# Side-chain replacements in a nanobody against a Xylella fastidiosa FxLYD domain-containing protein

The starting design was a 118-residue nanobody, modelled with its CDR2 and CDR3 loops lying against an FxLYD domain-containing protein from Xylella fastidiosa. All structures and binding effects described here were computed, not measured.

Target sequence: MGIYEIDFRSISFHGFSTVASAQQNELVRVENLSTVESTTPQVPDITGNVINIANKKLRHVTVEFNLYDEQNNLVGNAIDVVTNLEPNGKWKFKATTTTPYQRFKLTNVEAYLE

Starting nanobody: EVQLVESGGGLVQPGGSLRLSCAASGYTSSIRAMGWYRQAPGKGREFVAAINSRGNTLYADSVKGRFTISRDNSKNTVYLQMNSLRAEDTAVYYCAARTGGIDIRWYWGQGTQVTVSS

In silico complex, binder last:
């Protein structure tokens, strides 16, 4: 897996109660992380898939990436959101940013049950 | 596994022109963007211009209209045409190359000095 990390402890469940992040890691699977060139040369878009594995509709799903400079300082985020992700559905996300970066890291995947 | 060699720097009078070149070698098929950064004494490194594999370009506001980035047919060499040079353009100019995919890598040249002085 190159220089990115997936931290499933950052996956959050937002609903009527707060539950330990380990249970929320069972709502979605993130796969095929990559980048694609954008119209801004030094700011490629971050792409990938989120699969709903919960057997229930997810009202909202958010992916969030931290962006780092050469000195490993946090310089911004890239985020994408979808609504109404059906059971077993696949969301092909594209997180965009205008902030130049050297490395990225998936830091949060939020999923809300219906 | 990508090497970048800059050339074309030198001493020039204000209002003059220079053309920088940067040749990439090694595993160049992995490169998705190339560009130029510069660093003046006592300052941080700043972005100058870039071009990606789609042909899109980006320029720092301070150089728009004066500098032009381009590349050769092989796409392994990029150029920076610098016109209407000013004293504040004095810096070491670094070529940079970036890969794509999930394992983004950055490669840097050794730099070439540009001095604008009367």
């Amino acid at each position: 897996m190159g220089i990115y990390e997936i931290d499933f402890r950052s996956i959050s469940f937002h609903g009527f109660s707060t539950v330990a992040s380990a249970q929320q890691n069972e709502l979605v699977r993130v796969e095929n992380l990559s980048t694609v060139e954008s119209t801004t040369p030094q700011v490629p878009d971050i792409t990938g898939n989120v699969i709903n594995i919960a057997n229930k509709k997810l009202r909202h799903v958010t992916v969030e990436f931290n962006l780092y400079d050469e000195q490993n300082n946090l310089v911004g985020n890239a985020i994408d959101v979808v609504t109404n992700l059906e059971p077993n559905g696949k969301w092909k996300f594209k997180a965009t940013t205008t902030t130049p970066y050297q490395r990225f890291k998936l830091t949060n995947v939020e999923a809300y049950l219906e | 596994e990508v090497q970048l060699v800059e050339s074309g720097g030198g001493l020039v009078q204000p209002g003059g022109s220079l053309r920088l070149s940067c040749a990439a070698s090694g595993y160049t098929s992995s490169i998705r963007a190339m560009g130029w950064y510069r660093q003046a004494p006592g300052k941080g490194r700043e972005f100058v211009a870039a071009i990606n594999s789609r042909g899109n370009t980006l320029y720092a506001d301070s150089v728009k209209g004066r500098f032009t980035i381009s590349r050769d047919n092989s796409k392994n060499t990029v150029y920076l045409q610098m016109n209407s040079l000013r004293a504040e353009d004095t810096a070491v100019y670094y070529c940079a190359a970036r890969t794509g995919g999930i394992d983004i890598r950055w490669y840097w040249g050794q730099g070439t000095q540009v001095t604008v002085s009367s």

Residues are numbered sequentially along each chain, without an antibody numbering scheme. The binder's CDR2 followed the target loop from Glu37 to Gln42, while Arg32 of CDR1 rested on target Glu37 and Arg98 of CDR3 formed a salt bridge with it. The rest of CDR3 reached the target strands around Thr35, Gln102 and Phe104. From the binder's framework, Phe47 touched target Gln42 and Arg45 paired with target Glu70.

In each round, a script made replacements in the best binder so far, called the template, and the variant was compared with it.

## Round 1: Phenylalanine in place of Asn56, tyrosine in place of Ile102

The binder's Asn56, in CDR2, lay against target Thr39, and Ile102, in CDR3, against target Tyr4, Leu33 and Ser34. The variant came out ahead in the prediction and became the template. Phe56 stayed on Thr39, while Tyr102 settled on target Leu33 and Phe104. An aromatic ring may suit that nonpolar patch, although neither replacement could be credited alone.

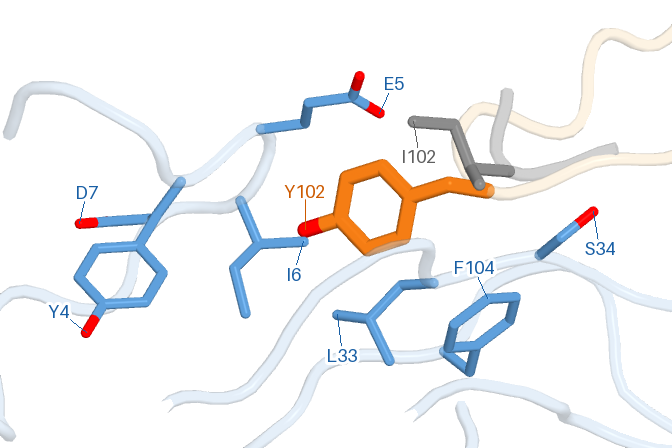
Tyrosine in place of Ile102 near target Tyr4, Leu33, Ser34 and Phe104, with the old side chain gray, the new one orange and target residues blue. Only one of the repeated predictions is pictured each time, with dashes for its possible hydrogen bonds; the description keeps to bonds found in a majority of the models.

## Round 2: Glutamate in place of Leu58

Leu58 of CDR2 rested on target Thr40 and Pro41. Glutamate was predicted to stabilize the complex and was carried forward. It kept those contacts and hydrogen-bonded to the side chain and backbone of target Gln42, which the binder's Ala50 ceased to touch. A polar tip probably satisfied groups that leucine could not.

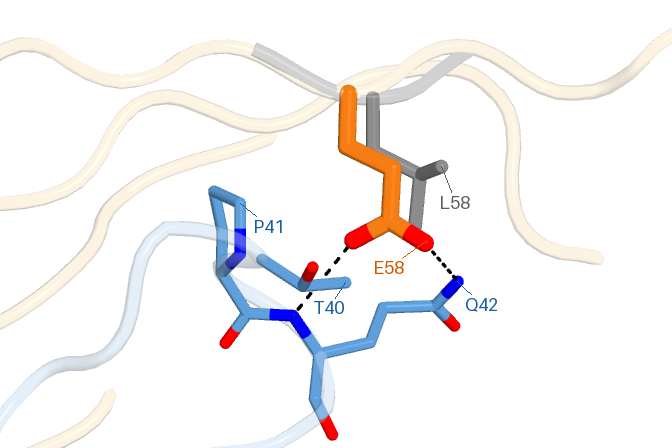
Glutamate in place of Leu58, with target Thr40, Pro41 and Gln42.

## Round 3: Aspartate in place of Glu58, lysine in place of Arg98

The binder's Glu58 was bonded to target Gln42. Arg98 paired with target Glu37, hydrogen-bonded to the Pro41 backbone and touched Pro44. The replacements were predicted to be strongly deleterious, and the template stood. No reliable binding geometry emerged. Since both charges were conserved, reach or hydrogen-bond geometry may have mattered at either site.

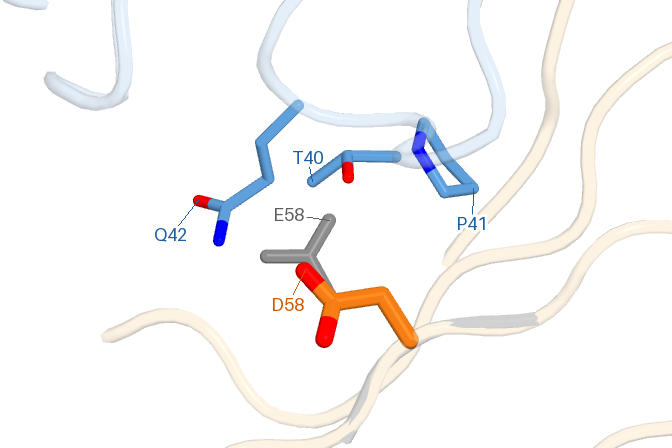
Aspartate in place of Glu58, laid onto the template's pose beside target Thr40, Pro41 and Gln42.

## Round 4: Glycine in place of Arg54, asparagine in place of Glu58

Arg54 of CDR2 lay along target Glu37 and hydrogen-bonded to its backbone, while Glu58 spanned target Thr40 to Gln42. This variant came out far behind in the prediction and was dropped. Gly54 made no lasting contact, and Asn58 reached the Gln42 side chain but not its backbone. Contacts shifted elsewhere too, with the binder's Arg45 leaving target Glu70. Shortening either side chain could have loosened the hold on the loop.

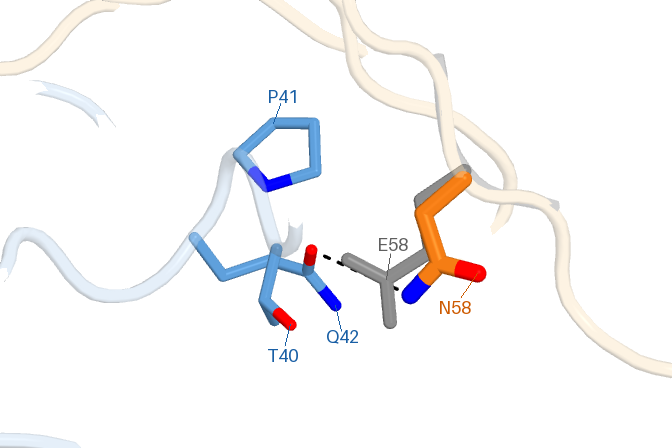
Asparagine in place of Glu58 near target Thr40, Pro41 and Gln42, with the old binder laid onto the new pose.

## Round 5: Phenylalanine in place of Tyr102

The binder's Tyr102 covered target Leu33 and Phe104. Removing its hydroxyl was computed to be highly unfavorable, so tyrosine stayed. Phe102 lay instead on target Gly2, Ile3 and Tyr4, and the binder lost its salt bridge to Glu70. The cost may have reflected this rearrangement more than the hydroxyl itself.

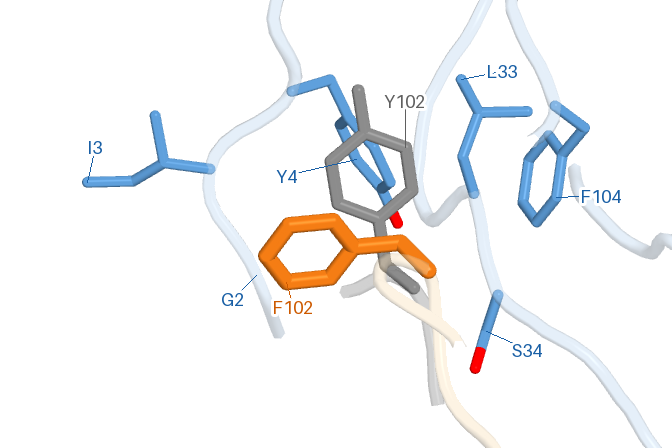
Phenylalanine in place of Tyr102, with target Gly2, Ile3, Tyr4, Leu33 and Phe104.

## Round 6: Isoleucine in place of Arg32, arginine in place of Gly101

Arg32 of CDR1 touched target Glu37, and the backbone of Gly101, in CDR3, hydrogen-bonded to target Thr35. The pair was predicted to impair binding severely and was discarded. The variant could not be placed with confidence. Removing a positive charge near Glu37, or crowding a close backbone approach, might each have been responsible.

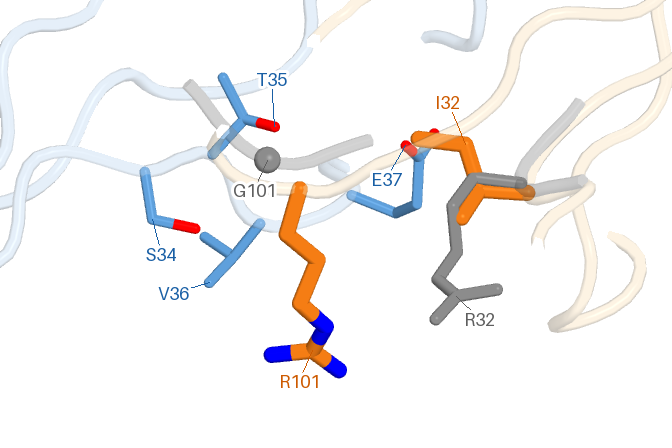
Isoleucine in place of Arg32 and arginine in place of Gly101, laid onto the template's pose near target Ser34 to Glu37.

## Round 7: Aspartate in place of Arg54, isoleucine in place of Phe56

The binder's Arg54 engaged target Glu37, and Phe56 sat on target Thr39. A large destabilization was predicted, leaving the template unchanged. Ile56 touched target Thr39 and Pro41, but Asp54 only grazed Glu37, and the binder's Asn52 lost contact with that glutamate. Repulsion between neighbouring carboxylates plausibly contributed.

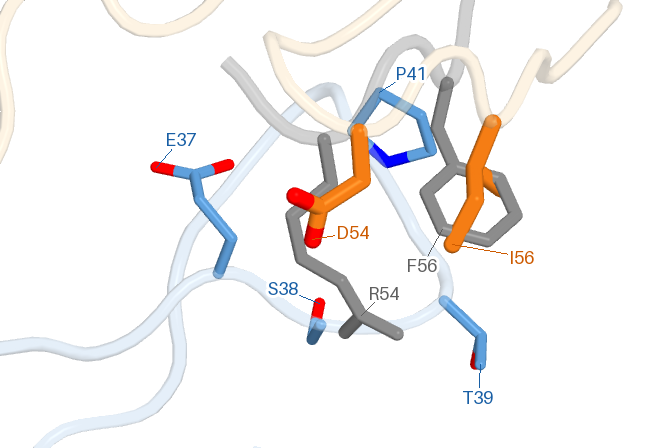
Aspartate in place of Arg54 and isoleucine in place of Phe56, with target Glu37, Ser38, Thr39 and Pro41.

## Round 8: Tyrosine in place of Ala33, glutamine in place of Glu58

Ala33 of CDR1 scarcely reached target Glu37, whereas Glu58 was hydrogen-bonded to target Gln42. Together the replacements were predicted to be beneficial, and the variant became the template. The binder's Tyr33 packed against target Pro41 and Gln42, and Gln58 preserved the bonds to the Gln42 side chain and backbone, which evidently needed no charge. The binder's Gly101 also gained a backbone-to-backbone bond with target Thr35. The ring may have filled space that alanine left empty, but its effect was not isolated.

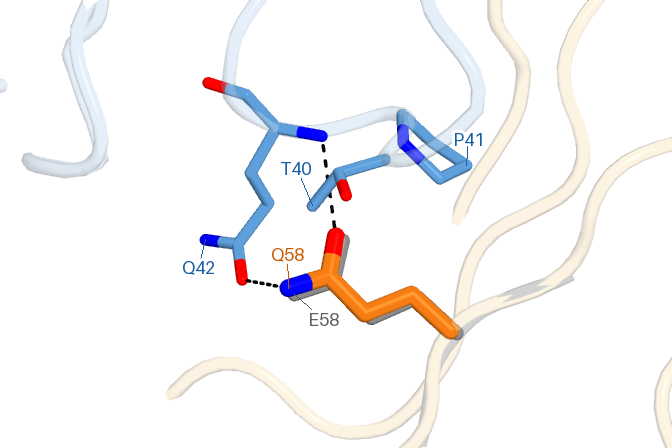
Glutamine in place of Glu58 near target Thr40, Pro41 and Gln42, with the old binder laid onto the new pose.

## Round 9: Serine in place of Arg54, threonine in place of Phe56

In the new template, Arg54 still held target Glu37, and Phe56 covered target Thr39 and Pro41. The prediction put the variant far behind, and it was set aside. Thr56 kept the same partners, but Ser54 hardly met Glu37, and the binder's Gln58 lost its bond to the target Gln42 side chain. Serine may have been too short, although threonine could have shared the cost.

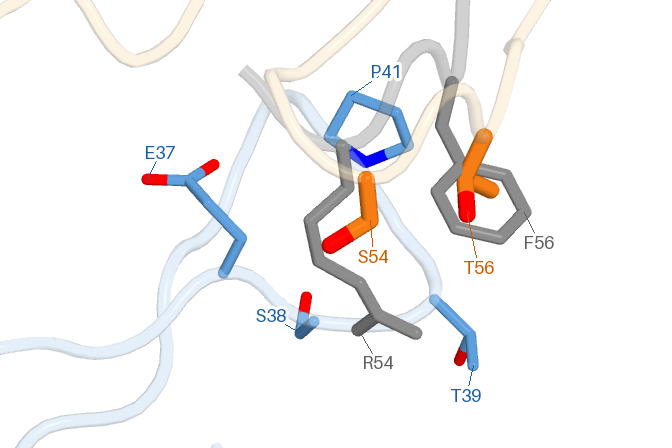
Serine in place of Arg54 and threonine in place of Phe56, with target Glu37, Ser38, Thr39 and Pro41.

## Round 10: Threonine in place of Gly100, glutamine in place of Trp106

Within CDR3, Gly100 only brushed target Thr35, while Trp106 packed against target Gln102 and hydrogen-bonded to its side chain and backbone. The combination was computed to be very unfavorable and was not kept. Thr100 bonded to target Ser34 and Thr35, but the binder's Gly101 lost its own bonds to Thr35. Gln106 retained only the side-chain bond to Gln102. The new polar contacts apparently could not repay the lost backbone pairing and ring packing.

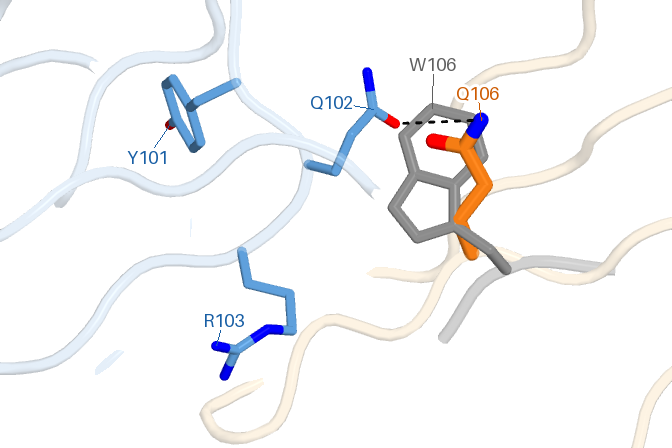
Glutamine in place of Trp106, with target Tyr101, Gln102 and Arg103.

## Round 11: Isoleucine in place of Arg54, phenylalanine in place of Tyr102

The binder's Arg54 was bonded to the target Glu37 backbone. Tyr102 lay on target Leu33 and Phe104 and, in this template, hydrogen-bonded to the Leu106 backbone. The pair was predicted to be neutral, and the template was retained. Those hydrogen bonds vanished, but Ile54 packed on target Glu37 and Ser38, and Phe102 stayed on its patch, unlike in round 5. Packing may therefore have sufficed in this setting.

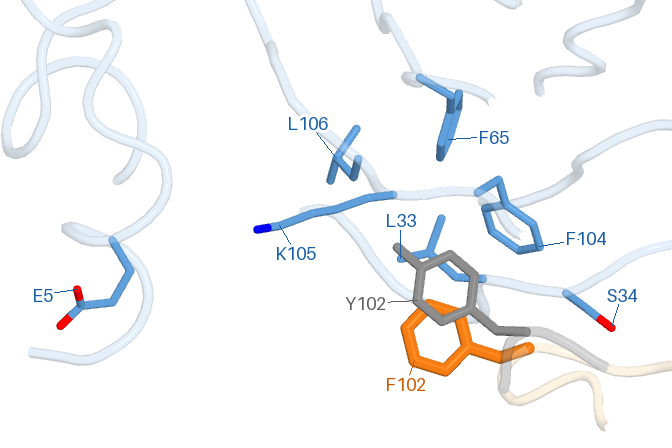
Phenylalanine in place of Tyr102, with target Leu33, Phe104 and Leu106.

## Round 12: Arginine in place of Asp103, aspartate in place of Ile104

Asp103 of CDR3 had no persistent partner, while its neighbour Ile104 rested on target Phe104. The variant was predicted to destabilize the complex greatly and was rejected. Its position on the target was uncertain. A carboxylate would be a poor match for a phenyl ring, and the new arginine might have been repelled by target Arg103.

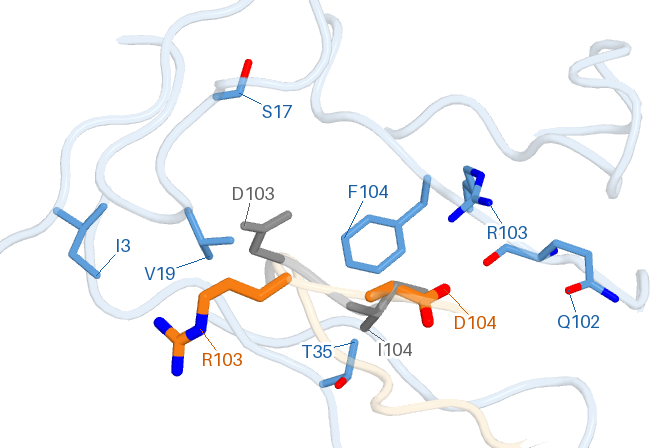
Arginine in place of Asp103 and aspartate in place of Ile104, laid onto the template's pose near target Gln102, Arg103 and Phe104.

## Round 13: Histidine in place of Asn52, valine in place of Ile104

Asn52 of CDR2 touched target Glu37 and Pro41 and hydrogen-bonded to the Ser38 backbone, while the binder's Ile104 contacted target Phe104. Binding was predicted to be badly impaired, so the template remained. Again, no dependable pose was obtained. Histidine may have been too bulky for the loop, or valine too short to cover the ring.

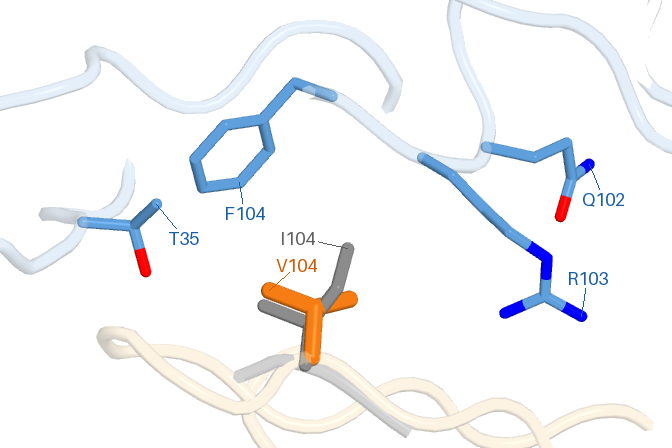
Valine in place of Ile104, laid onto the template's pose near target Thr35, Gln102 and Phe104.

## Round 14: Leucine in place of Tyr102

The binder's Tyr102 linked target Leu33, Phe104 and the Leu106 backbone. Leucine came out behind in the prediction and was not adopted. Of those partners it kept only Leu33, suggesting that hydrophobic character alone was insufficient here.

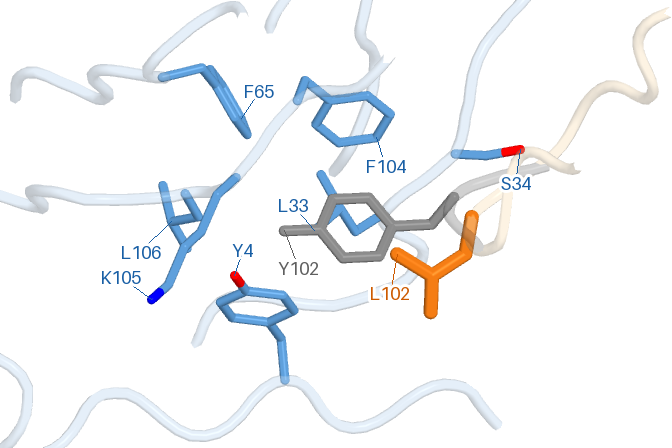
Leucine in place of Tyr102, with target Leu33, Phe104 and Leu106.

## Round 15: Serine in place of Phe56

The binder's Phe56 lay over target Thr39 and Pro41. Serine was predicted to make little difference, and phenylalanine was kept. The small side chain touched the same residues, so the ring probably contributed little. By inference, position 54 was the likelier source of the loss in round 9.

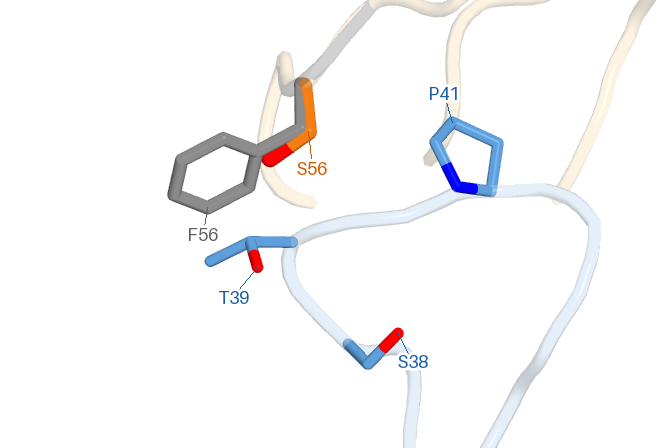
Serine in place of Phe56, with target Ser38, Thr39 and Pro41.

## Round 16: Threonine in place of Asn52

The amide-bearing Asn52 of the binder sat between target Glu37 and Pro41, bonded to the Ser38 backbone. This replacement alone was predicted to be strongly deleterious and was dropped. Thr52 preserved the packing but not the hydrogen bond, and the binder's Gln58 lost its bond to the target Gln42 side chain. Asparagine's particular geometry probably helped keep CDR2 aligned.

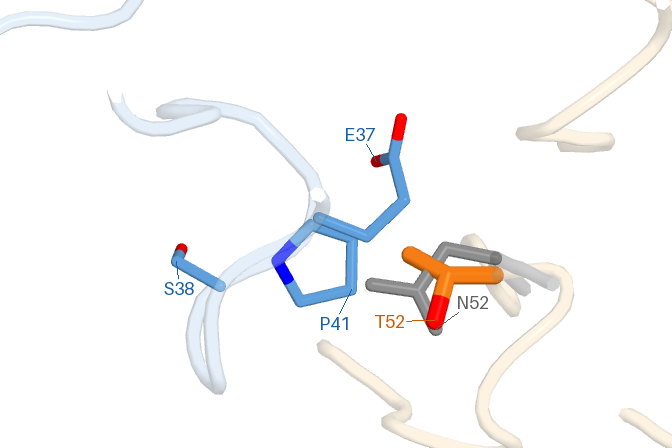
Threonine in place of Asn52, with target Glu37, Ser38 and Pro41.

## Round 17: Asparagine in place of Phe56, isoleucine in place of Tyr102

These replacements restored the starting residues where the binder's Phe56 touched target Thr39 and Pro41, and Tyr102 met target Leu33, Phe104 and Leu106. The reversion was computed to be unfavorable, and the template stood. Asn56 kept its predecessor's partners, whereas Ile102 reached only target Gly2 and Leu33. Taken with rounds 14 and 15, this pointed to position 102 as the probable cause.

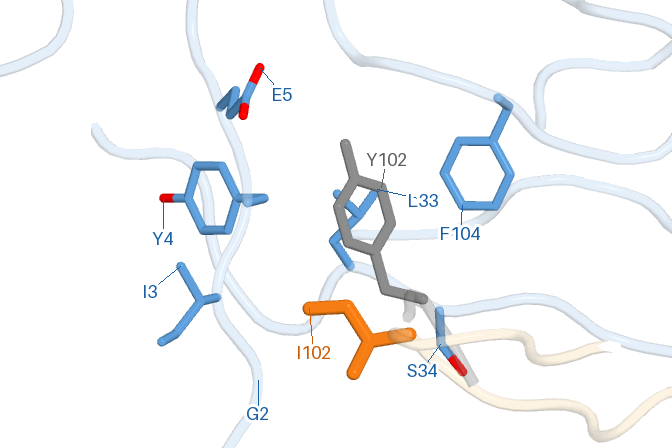
Isoleucine in place of Tyr102, with target Gly2, Leu33 and Phe104.

## Round 18: Valine in place of Tyr33, phenylalanine in place of Arg54

The binder's Tyr33 covered target Pro41 and Gln42, and Arg54 engaged target Glu37. The variant fell far behind in the prediction and was discarded. Val33 no longer reached Gln42, and Phe54 touched Glu37 without bonding to its backbone. As isoleucine had been tolerated without that bond, the smaller residue at 33 or the ring's shape at 54 seemed likelier causes.

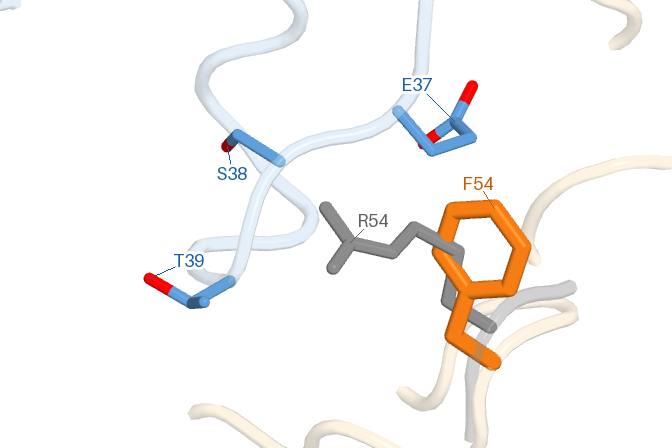
Phenylalanine in place of Arg54, with target Glu37, Ser38 and Thr39.

## Round 19: Arginine in place of Tyr102

The binder's Tyr102 packed on target Leu33 and Phe104 and bonded to the Leu106 backbone. Arginine was predicted to be roughly neutral and did not displace it. Like leucine, it touched only Leu33, so the contacts did not explain why it fared better.

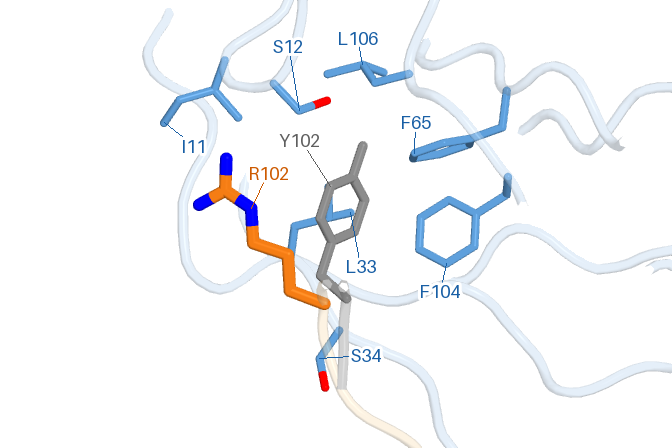
Arginine in place of Tyr102, with target Leu33, Phe104 and Leu106.

## The resulting design and the target's preferences

The best design was the template from round 8, which came out far ahead of the start in the prediction, with a confidently modelled interface. It carried tyrosine in place of Ala33, phenylalanine in place of Asn56, glutamine in place of Leu58 and tyrosine in place of Ile102.

Final nanobody: EVQLVESGGGLVQPGGSLRLSCAASGYTSSIRYMGWYRQAPGKGREFVAAINSRGFTQYADSVKGRFTISRDNSKNTVYLQMNSLRAEDTAVYYCAARTGGYDIRWYWGQGTQVTVSS

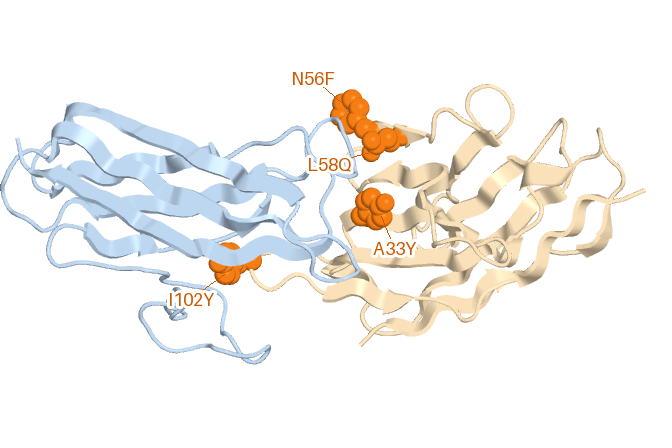
The final complex, with the target pale blue, the binder pale orange and side chains that differ from the start as orange spheres.

Along the target loop from Glu37 to Gln42, the predictions favored asparagine at binder position 52, bonded to the Ser38 backbone, and glutamate or glutamine at 58, long enough to bond with both the side chain and backbone of Gln42. The best design also had Tyr33 over target Pro41 and Arg54 against target Glu37, although isoleucine at 54 was tolerated in one pairing. Binder position 56 appeared permissive.

On the target strands, the predictions favored tyrosine at binder position 102, over Leu33 and Phe104. Arginine was comparable, and phenylalanine was tolerated in only one of its settings. The binder's Arg32 and Arg98 at target Glu37, Gly101 at Thr35, Ile104 at Phe104 and Trp106 at Gln102 appeared worth preserving, though each was replaced only alongside another residue.

The predictions most clearly disfavored threonine at binder position 52 and leucine at 102. Paired replacements also argued, less directly, against isoleucine at 102, small or acidic residues at 54, shortened side chains at 58, and added side chains where CDR3 approached target Thr35.